An aspartate stands on the helix at the centre of this site, one turn from an exposed valine and phenylalanine, with loops on either side. The target is the LexA repressor DNA-binding domain-containing protein of Mycobacterium virus Wildcat, and the binder is a 126-residue nanobody, numbered sequentially along its chain.

Target: MSAKSSVDMLSEARHTDILVFIEKYWASNGFAPSVRDITKGVGLNSPATTKHHLDKLKALGRITFTPGIARSVRVTL

Starting binder: QVQLVESGGGLVQAGGSLRLSCAASGRTSDVDVMGWFRQAPGKEREIVGAIIWFLPYTYYADSVRGRVTISRDYAQNTVYLQMNSLKPEDTAVYYCAAREWGYGKNLAEEEDYDYWGQGTQVTVSS

All structures and binding effects here come from computation, not measurement. The binder's CDR2 lies against the target's N-terminal loop and the helix, while CDR3 reaches from that aspartate, D17, to the target's G41. Each mutant is made from the template, the best design so far, and compared with it.

The first mutant, D to E at position 32, G to H at 104 and L to F at 107, is predicted to reduce affinity sharply. In the template these residues rest on the target's V20, share a backbone hydrogen bond with G41, and cover A13 and T16, respectively. No reliable pose emerges. All three grow, so crowding is plausible, but none can be singled out.

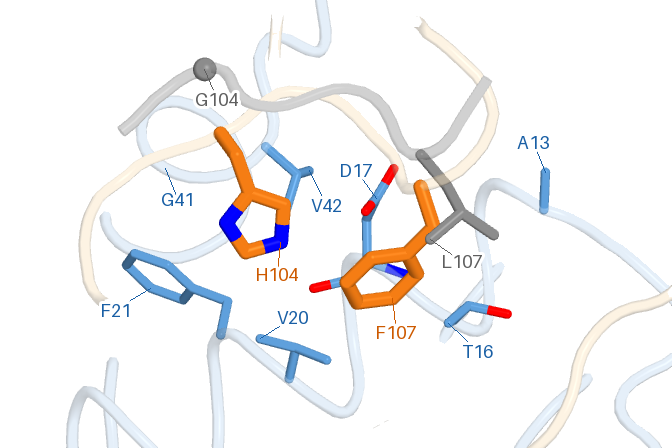
L to F at 107 and G to H at 104, overlaid on the template's pose near target A13, T16 and G41, with old side chains gray, new ones orange and target residues blue. Only one of the repeated predictions is pictured each time, with dashes for its possible hydrogen bonds; the description keeps to bonds found in a majority of the models.

The binder bearing R to N at position 99 is expected to stick far worse than the template. This CDR3 arginine forms a salt bridge with the target's D17. Asparagine is shorter and neutral, and the mutant has no dependable pose.

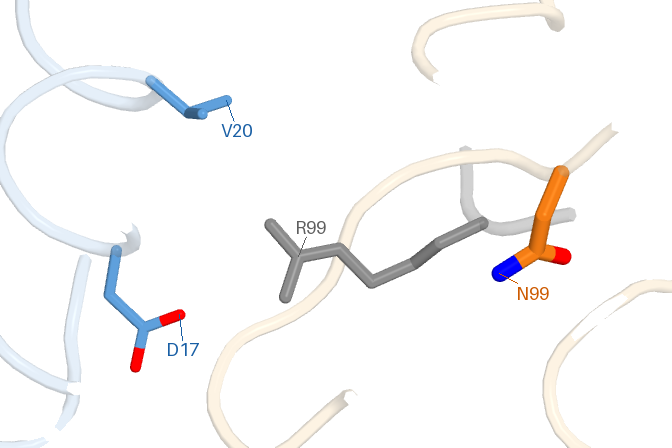
R to N at 99, with target D17 and V20.

When you put R to F at position 99 into the binder, predicted affinity falls steeply. Phenylalanine restores bulk but offers the target's D17 no polar partner, and the pose is again uncertain. Together, the two replacements suggest that the charge pair anchors CDR3.

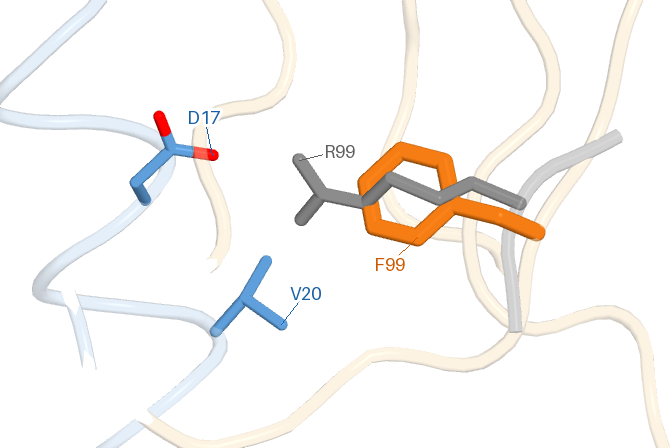
R to F at 99, overlaid on the template's pose beside target D17 and V20.

In silico, the mutant with Y to Q at position 103 and K to N at 105 declines in affinity. Tyrosine lies against the target's F21 and G41, whereas glutamine only grazes G41. N105 improves on lysine's faint contacts, hydrogen bonding through its backbone to the target's R14 and touching V42. However, the binder's G104 loses its bond to G41, and its D112 nears the like-charged D17. These costs apparently outweigh the gains, which include a backbone bond from the binder's N106 to D17.

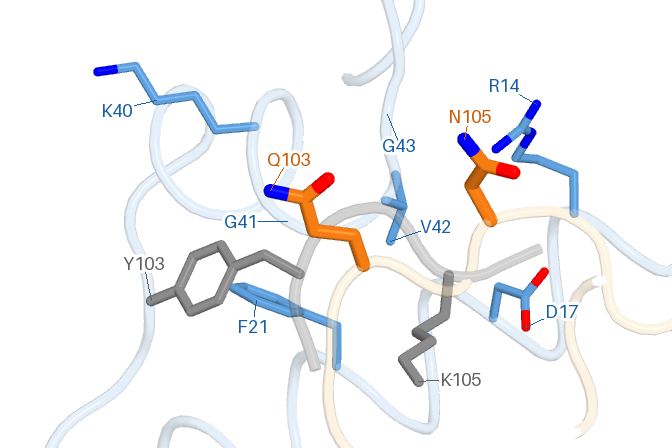
K to N at 105 and Y to Q at 103, with target R14, F21, G41 and V42.

When S to G at position 29 is introduced, the modelled complex is about as tight as before. This CDR1 serine only brushes the target's K24, and glycine makes no lasting contact, so little seems at stake. The template stays.

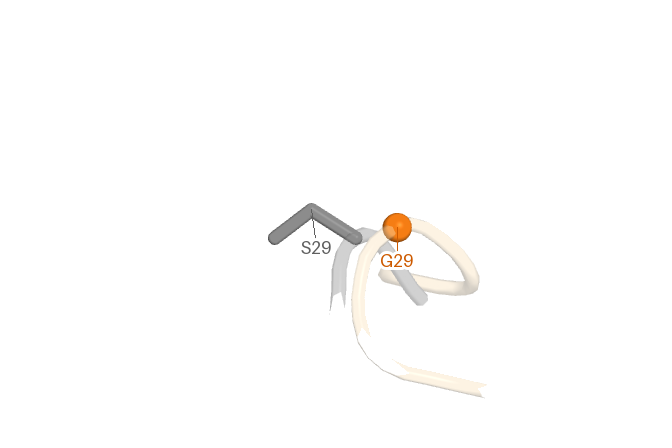
S to G at 29, with no target residue near enough to draw.

With the template as the baseline, G to R at position 104 lowers predicted affinity. Arginine keeps the backbone bond to the target's G41 and adds contact with G43, while the binder's D32 reaches K24. The contacts do not explain the decline; the loop may need glycine's conformational freedom.

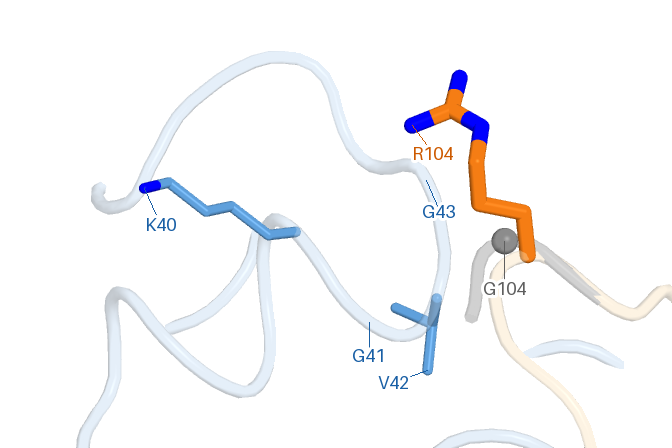
G to R at 104, with target G41, V42 and G43.

The pair I to L at position 52 and Y to Q at 59 is predicted to reduce affinity greatly. In CDR2, I52 sits on the target's T16 and V20, and Y59 on E12 and A13. The mutant cannot be placed with confidence. Altered branching, the missing ring or both could be responsible.

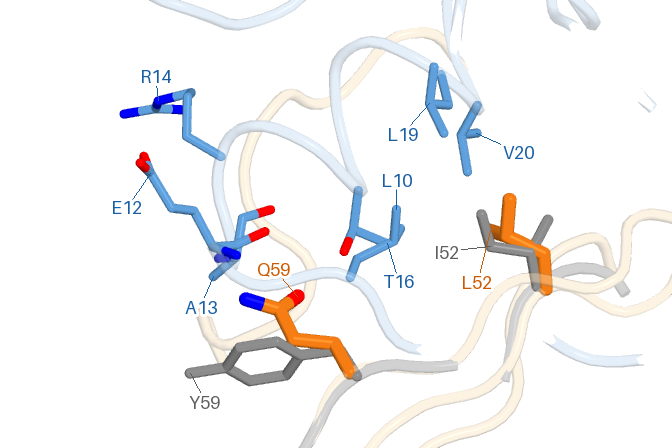
I to L at 52 and Y to Q at 59, overlaid on the template's pose near target E12, A13, T16 and V20.

The binder bearing W to T at position 101, Y to F at 103 and L to V at 107 is expected to stick far better, and becomes the template. T101 gives up tryptophan's contact with the target's F21 but still touches K24 and now hydrogen bonds to it. F103 keeps G41 while losing F21. V107 retains leucine's contacts, and the binder's P56 gains the target's L77. Smaller side chains may let CDR3 seat better, though this mutant alone cannot apportion the credit.

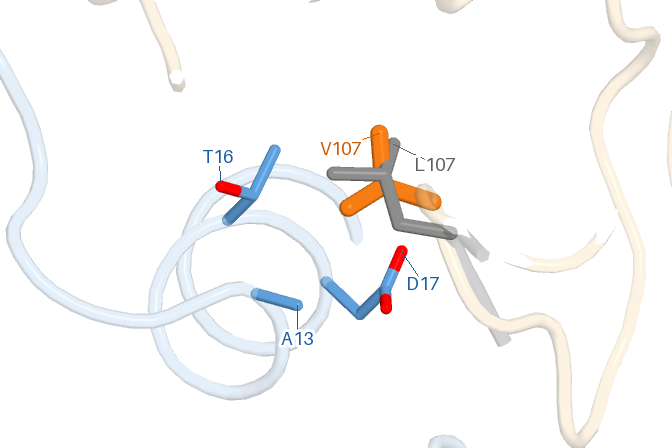
L to V at 107, with target A13, T16 and D17.

When you put V to L at position 107 back into the binder, predicted affinity falls a long way. This reversal shows that valine matters in the new template. Both residues cover the target's A13 and T16 and bond through their backbone to D17, so the contacts give no reason. The shorter valine probably fits more closely against the helix.

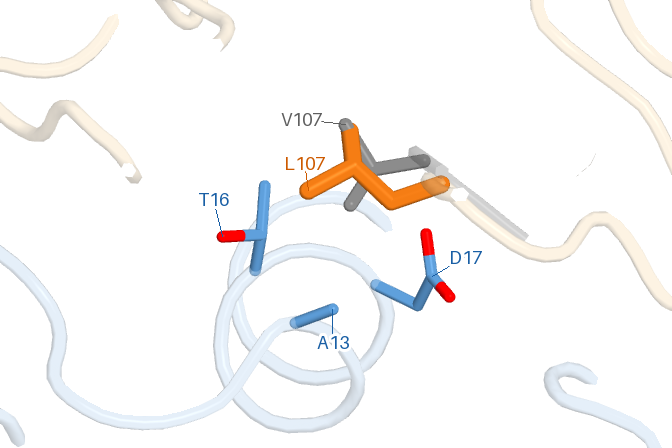
V to L at 107, with target A13, T16 and D17.

In silico, affinity with V to F at position 33 drops far below the template's. This CDR1 valine scarcely reaches the target's V20, yet phenylalanine leaves no credible pose. A light contact need not mean spare room, and the ring may disturb neighbouring binder loops.

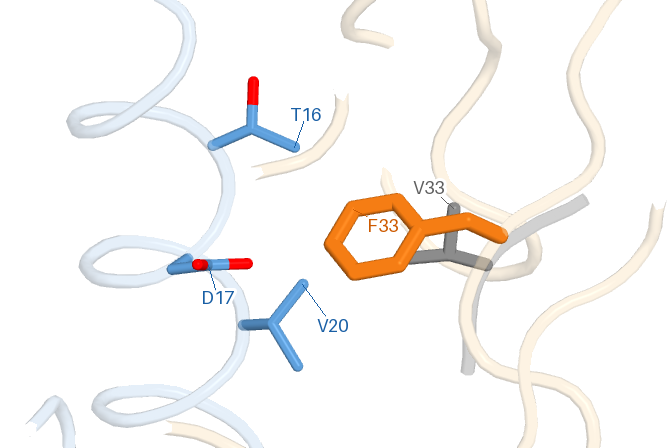
V to F at 33, with target T16, D17 and V20.

When T to F at position 101 is introduced, the modelled complex is tighter, and this mutant becomes the template. Threonine's hydrogen bond to the target's K24 goes, but the ring spreads over V20, F21 and K24. The binder's R65 also regains contact with the target's M9. Covering this largely nonpolar patch seems worth more than one exposed hydrogen bond.

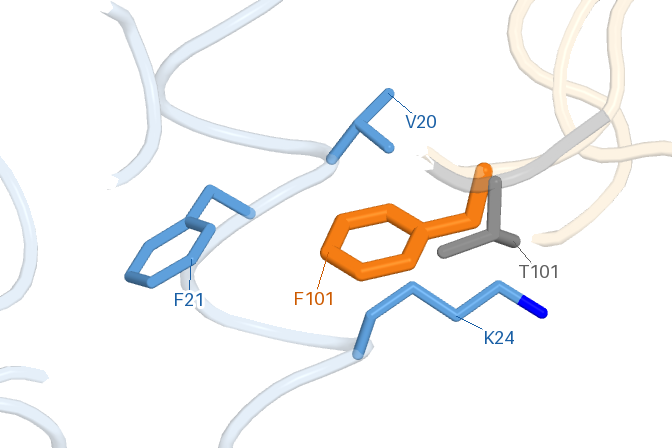
T to F at 101, with target V20, F21 and K24.

With that template as the baseline, I to H at position 52 lowers predicted affinity severely. Isoleucine's packing on the target's T16 and V20 gives way to an unresolved pose. A flat, polar ring probably suits this spot poorly, and both mutants that replace I52 point toward keeping it.

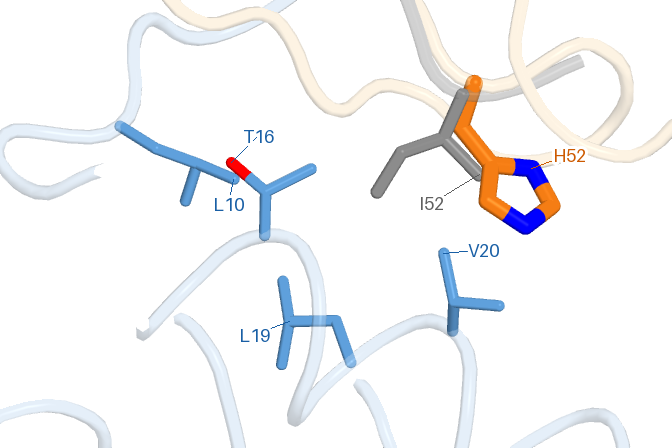
I to H at 52, overlaid on the template's pose near target T16, L19 and V20.

The combination of G to N at position 102 and N to F at 106 is predicted to enhance affinity, and both edits enter the template. Position 102 loses its glancing contact with the target's G41. Where N106 only skims A13 and D17, F106 settles on A13 and R14. That packing is the likelier source of the gain, but neither edit is tested alone.

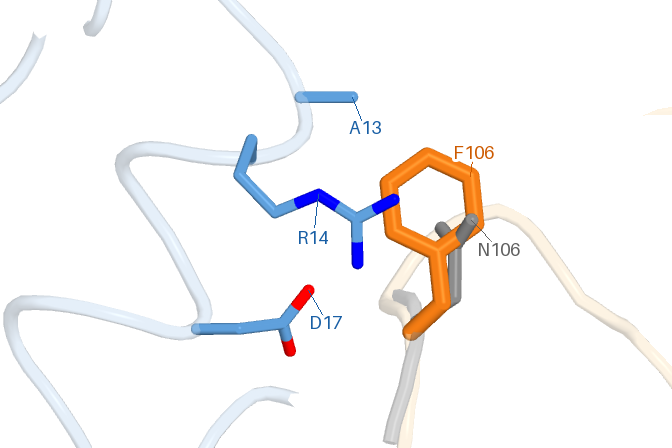
N to F at 106, with target A13, R14 and D17.

The binder bearing L to F at position 55 is expected to stick worse than the template. Leucine nestles among the target's L19, E23 and V75, while phenylalanine trades L19 for L77. The binder's P56 loses both L77 and its backbone bond to D8, suggesting that the larger ring displaces the tip of CDR2.

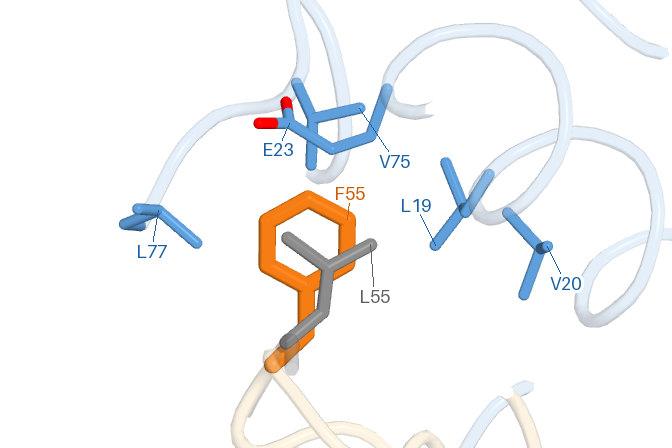
L to F at 55, with target L19, E23, V75 and L77.

When you put T to S at position 58 and Y to N at 59 into the binder, predicted affinity falls heavily. The pose shifts, and T58's backbone bonds to the target's D8 and L10 vanish. Position 59 leaves E12 and A13 for D8 and M9, hydrogen bonding to the D8 backbone. The binder's P56 and Y57 lose D8, and its Y60 loses M9. The strand-like pairing appears to slip, and a new salt bridge from the binder's D32 to K24 does not compensate.

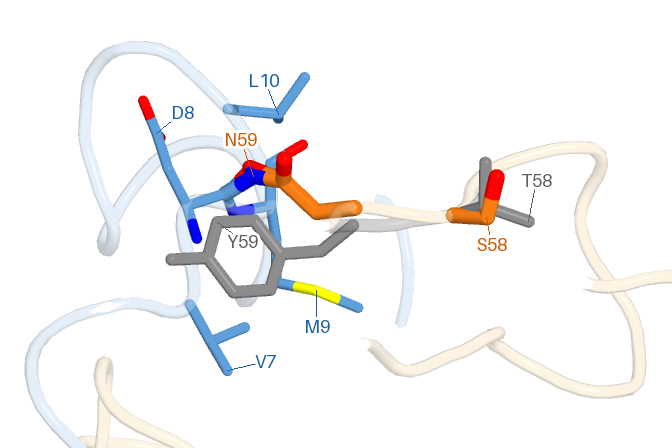
Y to N at 59 and T to S at 58, with the template laid onto the new pose beside target D8, M9 and L10.

In silico, F to Y at position 106 brings a large decline in affinity. Phenylalanine's packing on the target's A13 and R14 dwindles to faint contacts with R14 and D17. The binder's P56 loses its bond to D8, although its D32 gains a salt bridge with K24. The added hydroxyl may prevent the ring from seating.

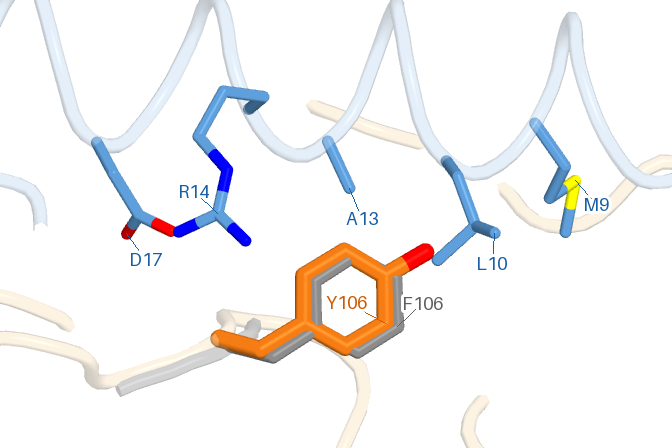
F to Y at 106, with the template laid onto the new pose near target A13, R14 and D17.

The best design overall carries F101, N102, F103, F106 and V107, all in CDR3. It is predicted to bind far better than the start, with a confidently modelled interface.

Final binder: QVQLVESGGGLVQAGGSLRLSCAASGRTSDVDVMGWFRQAPGKEREIVGAIIWFLPYTYYADSVRGRVTISRDYAQNTVYLQMNSLKPEDTAVYYCAAREFNFGKFVAEEEDYDYWGQGTQVTVSS

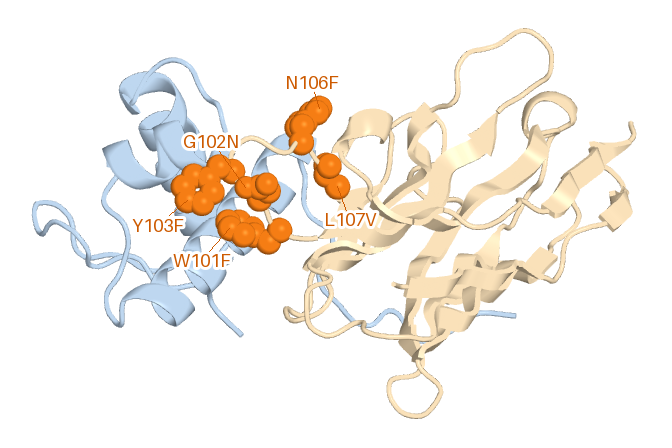
The final complex, with the target pale blue, the binder pale orange and side chains that differ from the start as orange spheres.

The predictions favor a binder that meets the target's D17 with arginine at 99 and surrounds that pair with well-fitted nonpolar side chains. That means phenylalanine at 101 over the target's V20, F21 and K24, phenylalanine rather than tyrosine at 106 against A13 and R14, and a compact valine at 107 on A13 and T16. In CDR2, they favor I52 and L55 against the helix, with P56 and T58 pairing with the backbone of the target's D8 and L10 and Y59 covering E12 and A13.

They argue against extra bulk at binder positions 33, 55, 104 and 107, a neutral residue at 99, and new contacts gained at the cost of the backbone bonds to the target's D8, L10 and G41.